A binder for this site on frataxin from Pleistophoridae faces mixed chemistry: greasy methionines beside positively charged arginines, next to a loop with exposed backbone. A nanobody has to accommodate all of these at once. Nobody has measured binding here; every structure and outcome comes from a computer prediction.

Target: MLQKIADQRSYLTAAHNTLTALEKKLDNDYGEIEHNNNVIEYTVDGVGRYVVSRQPSVMELWVSSPITGPSKFGMVEKKFVEKKNGMEIMKYFEMEMERIKRMLGNR

Starting nanobody: QVQLQESGGGLVQAGGSLRLSCAVSGISAKKLITYWYRQAPGKQRELVAIITIKLLTKYADSAKGRFTISRDNTKNTVYLQMDNLKPEDTAVYYCNAENYYGSYWGQGTQVTVSS

A model of the two together, with the target as the first chain:
Amino acid sequence: MLQKIADQRSYLTAAHNTLTALEKKLDNDYGEIEHNNNVIEYTVDGVGRYVVSRQPSVMELWVSSPITGPSKFGMVEKKFVEKKNGMEIMKYFEMEMERIKRMLGNR
Amino acid sequence: QVQLQESGGGLVQAGGSLRLSCAVSGISAKKLITYWYRQAPGKQRELVAIITIKLLTKYADSAKGRFTISRDNTKNTVYLQMDNLKPEDTAVYYCNAENYYGSYWGQGTQVTVSS
């Protein structure tokens, strides 16, 4: 019980810090960001809508991408990484932003 | 390992059509974001079309209305249908695909449009 309570508190802190950093990255000229309760929505005209949600029951962050589909990120040492490939969520969004740029303009 | 093989290029008269194929092996094409690029002599490589994992498509202005990208999951192949071809479409066309693990390129297929 005490370990599970400590793990949940660690998750909530790490999730808050991660979502705060993500909000700053997504506060850009490519799309519009909205934060409601446990959900961040990021909408890019001509591409679609990202949804990032907290999932405290499994200590994860879940992402729905209009480009790549759903991804689930588990907590490892205060960071969130995709379970099957180890990609950290901020790096994941760097890659998604590059894909958005390609979709918004001819390169 | 993941390999891409383009085919379907050739010589065609202006106004004609070609369908390029990008055969994918080593992974399901539905797990890849696939791009068609082209490079004409003396020019930089340019993006022509995109098909995403979620089947969202985008086209360069030069290709809109004339080219169509699609994916056939049963044949594990991505296509570029090119209609109403023009001499300025003459180029080597490259299939490029990416996923979380890497970016993969075919060797290219020549498309030559004569006037």

Numbering is sequential along each chain, with no antibody scheme. Residues written like R102 are the target's unless marked as the binder's, and mutated positions are always the binder's. Each trial is built on, and compared with, the running best.

## Trial 1

Q: What follows from I to Y at position 53 (CDR2) with Y to F at position 100 (CDR3)?

A: The design ranks far worse. Originally, position 53 touches T68 and shares a backbone hydrogen bond with I67, while position 100 touches M87. The mutant cannot be placed reliably, so neither mutation can be singled out.

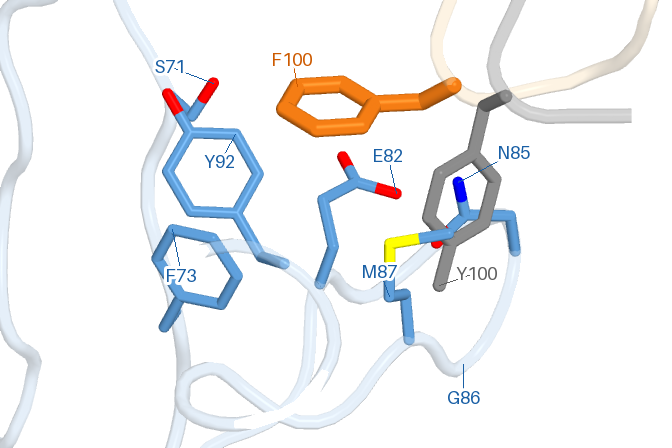
Y to F at position 100 near M87 and Y92, with the old side chain gray, the new orange and target residues blue. Here and below, any dashes link polar atoms that lie close in one sampled model; the text follows the consensus of the predictions, so the two can differ.

## Trial 2

Q: How does K to M at position 54, in CDR2, fare?

A: It is predicted to bind far more tightly and becomes the running best. Methionine keeps lysine's contacts with P66, I67 and G69, including a backbone hydrogen bond to I67, and adds T68, though binder Y101 leaves N85. An uncharged chain probably lies against this loop more comfortably.

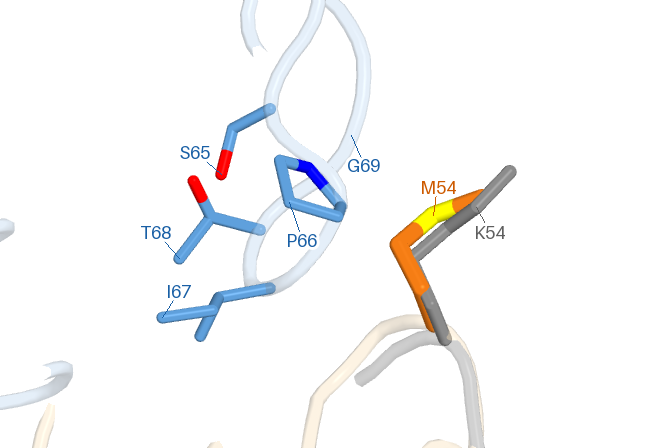
K to M at position 54, with target residues S65 to G69.

## Trial 3

Q: What does I to T at position 50, in CDR2, do?

A: It is expected to hurt. Isoleucine rests on R102 and M103, whereas threonine holds no lasting contact, probably being too short and polar.

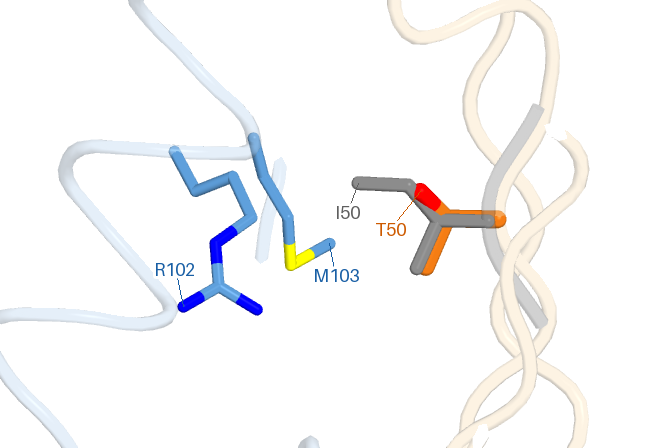
I to T at position 50, with R102 and M103.

## Trial 4

Q: What about Y to K at position 35, in CDR1?

A: Predicted binding is much weaker. Tyrosine lies against R102 and hydrogen-bonds to it; lysine instead brings a positive charge close, likely causing repulsion. Binder I33 also loses I67.

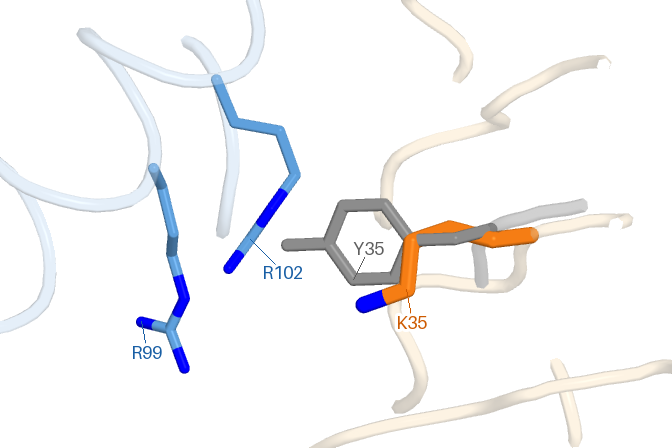
Y to K at position 35, with R99 and R102.

## Trial 5

Q: How does N to Q at position 99, in CDR3, compare?

A: It ranks worse. Asparagine only grazes M95 and R99, and the longer glutamine finds no consistent partner, while binder Y101 gains M87. These small shifts do not clearly explain the result.

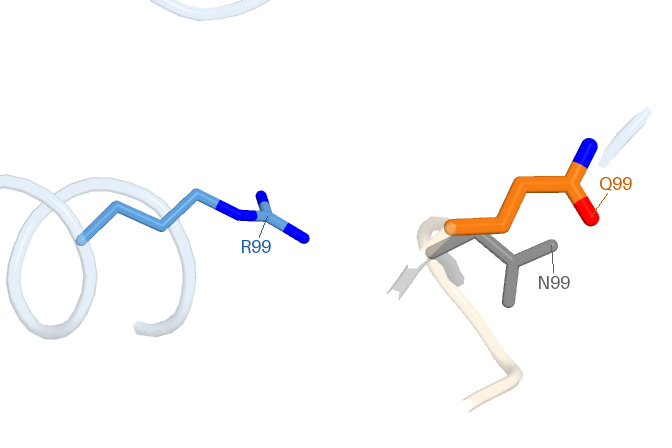
N to Q at position 99, with target R99.

## Trial 6

Q: What is the effect of Y to K at position 100?

A: It is expected to hurt badly. Tyrosine touches N85 and M87; lysine instead hydrogen-bonds to S71 and forms a salt bridge with E82. Some contacts appear elsewhere, but binder M54 loses T68 and I67, backbone bond included. The new charge pair may pull the nanobody out of register.

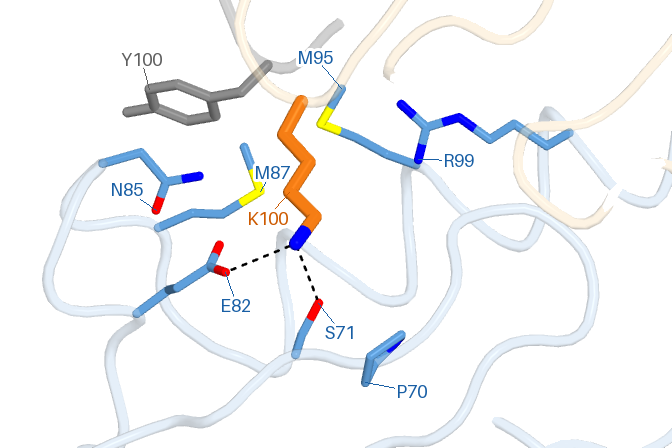
Y to K at position 100, with S71, E82, N85 and M87.

## Trial 7

Q: What happens with I to L at position 50?

A: The design is predicted to bind more weakly. Leucine keeps M103 but loses R102. Since the two isomers are similarly greasy, the position of the branch seems to matter.

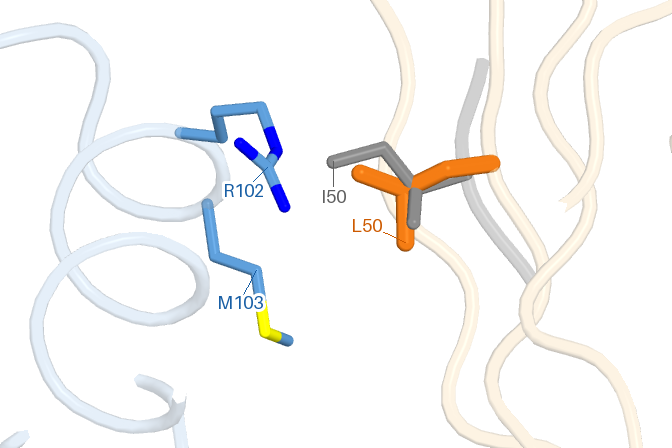
I to L at position 50, with R102 and M103.

## Trial 8

Q: How does L to H at position 56, in CDR2, turn out?

A: It ranks far worse. Leucine nestles against V47 and M103; histidine turns to P66 and hydrogen-bonds to its backbone, while binder I33 gains T68. These gains apparently cannot replace the hydrophobic fit.

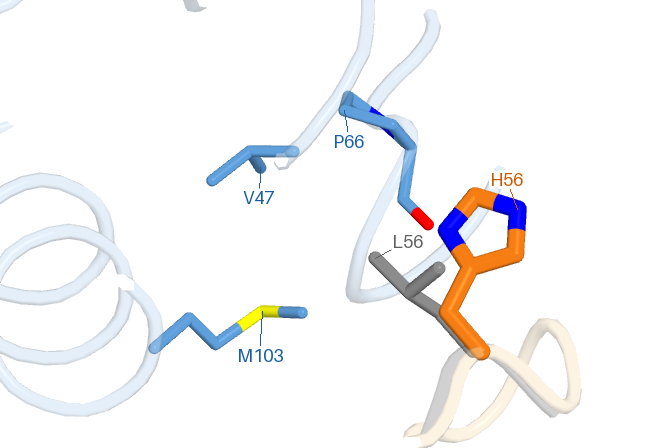
L to H at position 56, with V47, P66 and M103.

## Trial 9

Q: What comes of T to R at position 52 (CDR2) with L to F at position 56?

A: The pair is expected to hurt greatly. Threonine touches I67 and M103 and hydrogen-bonds to the I67 backbone; leucine covers V47 and M103. The mutant has no trustworthy docked arrangement. Both replacements are larger, so crowding by either is plausible.

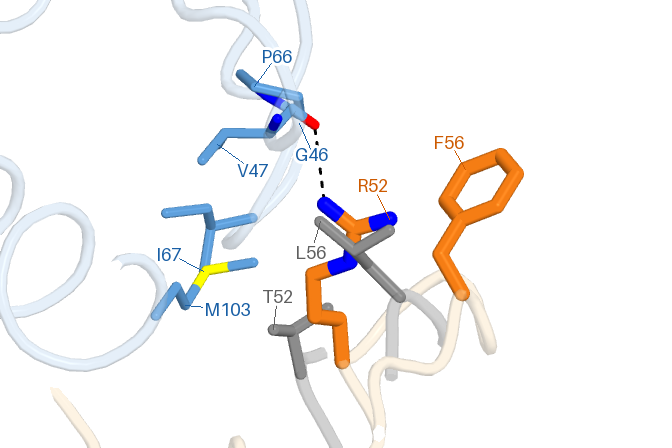
T to R at position 52 and L to F at position 56, with V47, I67 and M103.

## Trial 10

Q: What about T to V at position 52 with L to G at position 55, both in CDR2?

A: This design ranks better, and both mutations join the running best. Valine gives up threonine's hydrogen bond but stays against I67 and M103, nonpolar neighbors that should suit it. Position 55 has no lasting target contact before or after, though glycine may let the loop relax. Either mutation could be responsible.

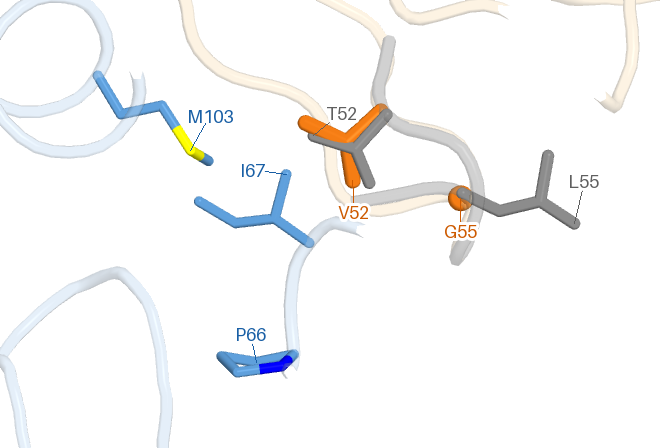
T to V at position 52 and L to G at position 55, with P66, I67 and M103.

## Trial 11

Q: How do Y to R at position 100 and Y to F at position 101, both in CDR3, fare together?

A: Binding is predicted to weaken. Tyrosine at position 100 now lies on M87 and Y92; arginine trades these for N85 and a salt bridge with E82. Position 101 touches N85 with either ring, so the visible change is at position 100.

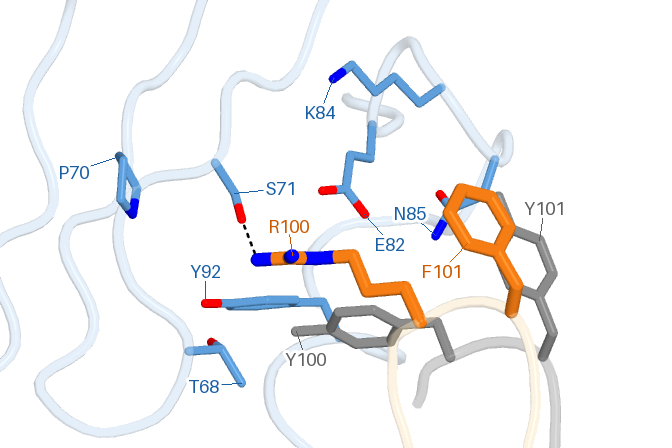
Y to R at position 100 and Y to F at position 101, with E82, N85 and Y92.

## Trial 12

Q: What does Y to R at position 100 do alone?

A: It ranks far worse. Arginine again leaves M87 and Y92 for E82, also hydrogen-bonding to S71. The salt bridge seems a poor trade. Trial 11's milder loss suggests that phenylalanine at position 101 cushions it, though the contacts do not show how.

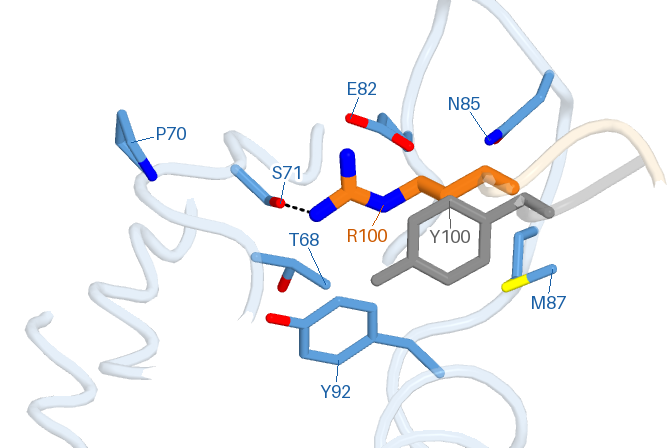
Y to R at position 100, with S71, E82, M87 and Y92.

## Trial 13

Q: What does Y to K at position 100 do in the current running best?

A: Much weaker binding is predicted. Lysine retains Y92 but abandons M87 for S71 and E82, and binder M54 loses its packing against I67. As in trial 6, reaching for E82 appears to disturb CDR2.

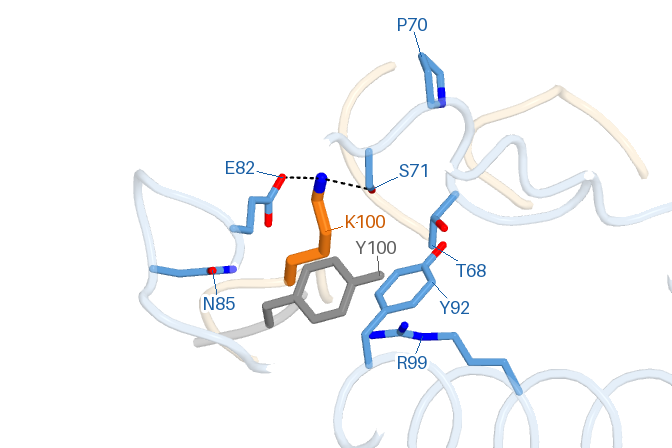
Y to K at position 100, with S71, E82 and Y92.

## Trial 14

Q: How does Y to N at position 35 compare?

A: It is expected to hurt considerably. Asparagine loses tyrosine's hydrogen bond and merely brushes R102, and binder I50 loses R102 too. Together with trial 4, this suggests that avoiding positive charge is insufficient: the ring's reach and surface matter.

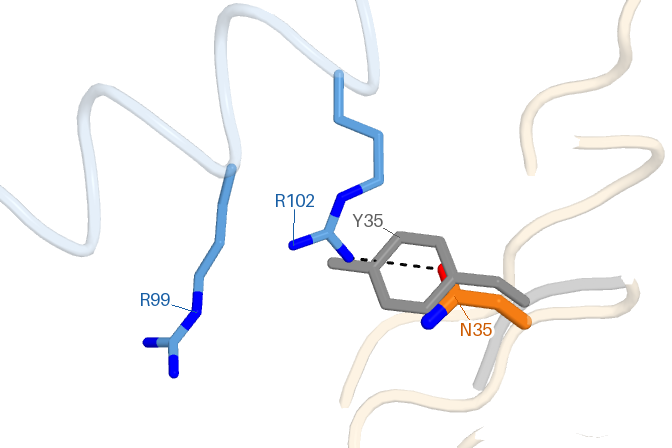
Y to N at position 35, with R99 and R102.

## Trial 15

Q: What follows from I to T at position 33 (CDR1) with I to V at position 53?

A: The pair ranks far worse. At position 33, isoleucine spans I67 and R99, while threonine only skims I67. Valine at position 53 preserves the T68 contact and backbone bond to I67, and binder Y100 gains T68 and R99. Lost packing at position 33 is the likelier cause, but is not tested alone.

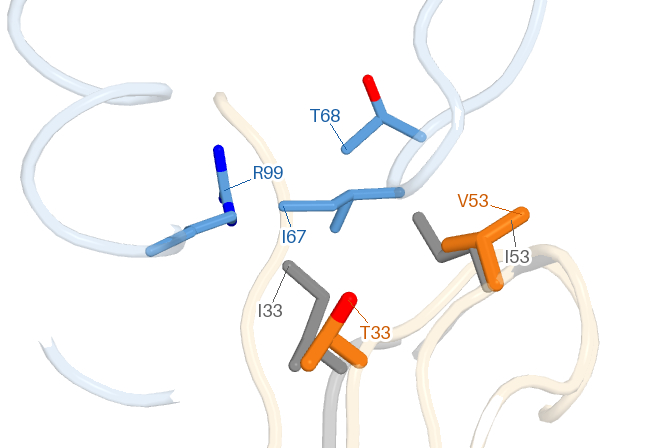
I to T at position 33 and I to V at position 53, with I67, T68 and R99.

## Trial 16

Q: What about I to V at position 50 with N to K at position 99?

A: The design is predicted to bind more weakly. Valine loses R102 and scarcely reaches M103, while lysine loses asparagine's faint contacts with M95 and R99. M87 passes from binder Y100 to binder Y101. Either mutation may contribute, though each replacement at position 50 has lost R102.

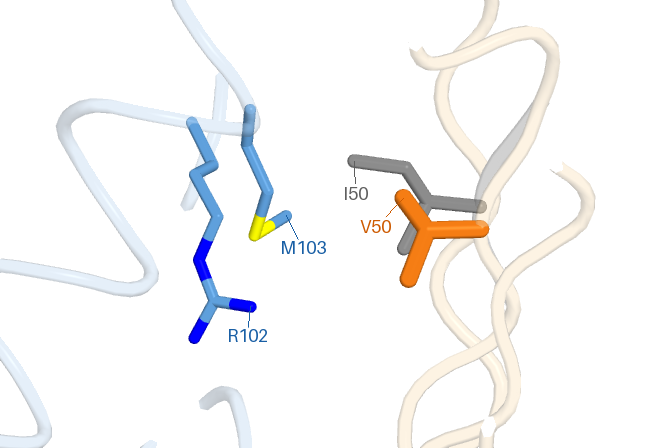
I to V at position 50, with R102 and M103.

## Trial 17

Q: What is the effect of L to Y at position 56 with K to N at position 58, both in CDR2?

A: They are expected to hurt heavily. Tyrosine leaves V47 and M103, just grazing P66. Asparagine stays on M103 but swaps lysine's hydrogen bond to the G46 backbone for one to the M103 backbone. Binder M54 also stops packing on I67. The blame cannot be divided, although position 56 echoes trial 8.

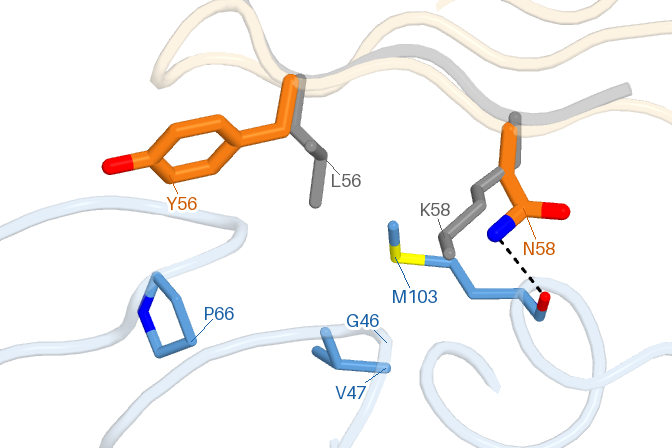
L to Y at position 56 and K to N at position 58, with G46, V47, P66 and M103.

## Trial 18

Q: How does V to F at position 52 turn out?

A: It ranks far worse. Valine fits against I67 and M103, but phenylalanine leaves the complex without a dependable placement. The space probably takes only a small side chain, consistent with trial 9.

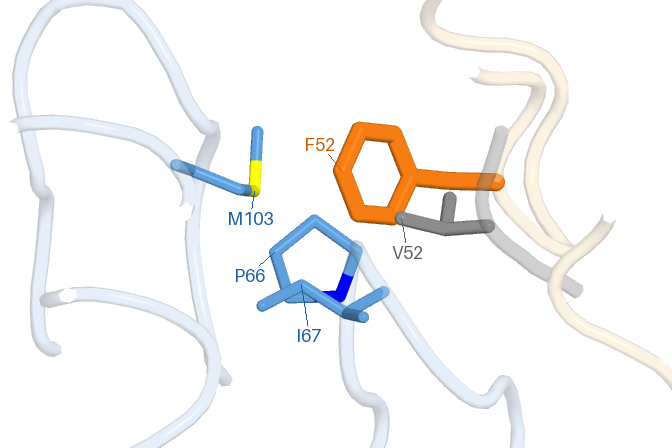
V to F at position 52, with P66, I67 and M103.

## Trial 19

Q: What happens with Y to N at position 100?

A: It is expected to help and becomes the running best. Asparagine keeps M87, exchanges Y92 for M95 and adds a hydrogen bond to R99. A short, neutral amide can plausibly engage this arginine without being drawn toward E82.

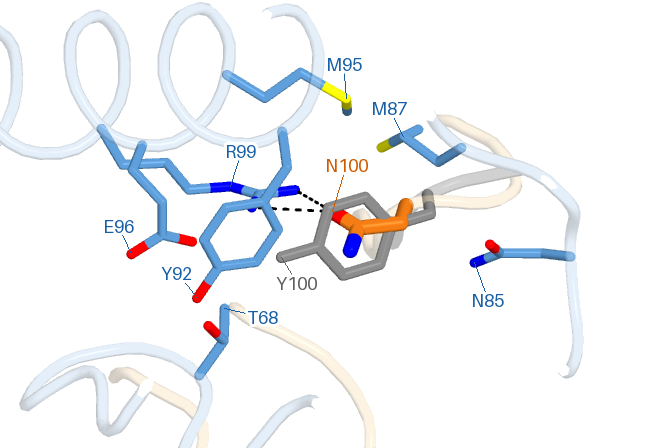
Y to N at position 100, with M87, Y92, M95 and R99.

## What the predictions favor

The best design overall carries T to V at position 52, K to M at position 54, L to G at position 55 and Y to N at position 100. It ranks far better than the start, with a confidently modelled interface.

Final nanobody: QVQLQESGGGLVQAGGSLRLSCAVSGISAKKLITYWYRQAPGKQRELVAIIVIMGLTKYADSAKGRFTISRDNTKNTVYLQMDNLKPEDTAVYYCNAENNYGSYWGQGTQVTVSS

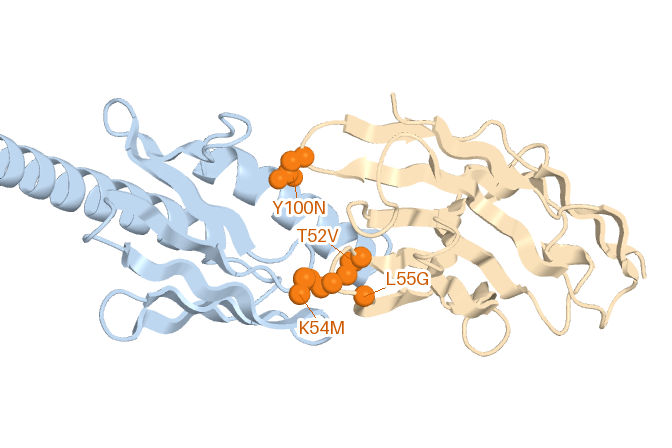
The final complex, with the target pale blue, the binder pale orange and mutated side chains as orange spheres.

The predictions favor closely fitted nonpolar side chains around V47, I67 and M103: isoleucine at position 50, a small residue such as valine at 52, methionine at 54, leucine at 56 and probably isoleucine at 33. Backbone hydrogen bonds from positions 53 and 54 hold I67, and lysine at 58 reaches G46.

The target's arginines are met by tyrosine at position 35, glutamate at 98 (salt-bridged to R99 and R102, but never varied) and asparagine at 100. Asparagine is also preferred at position 99.

The predictions argue against positive charge at positions 35 and 100, bulk at 52, rings at 56 and shorter side chains at 35 and 50. They give no reward for a new salt bridge or hydrogen bond that displaces well-fitted packing.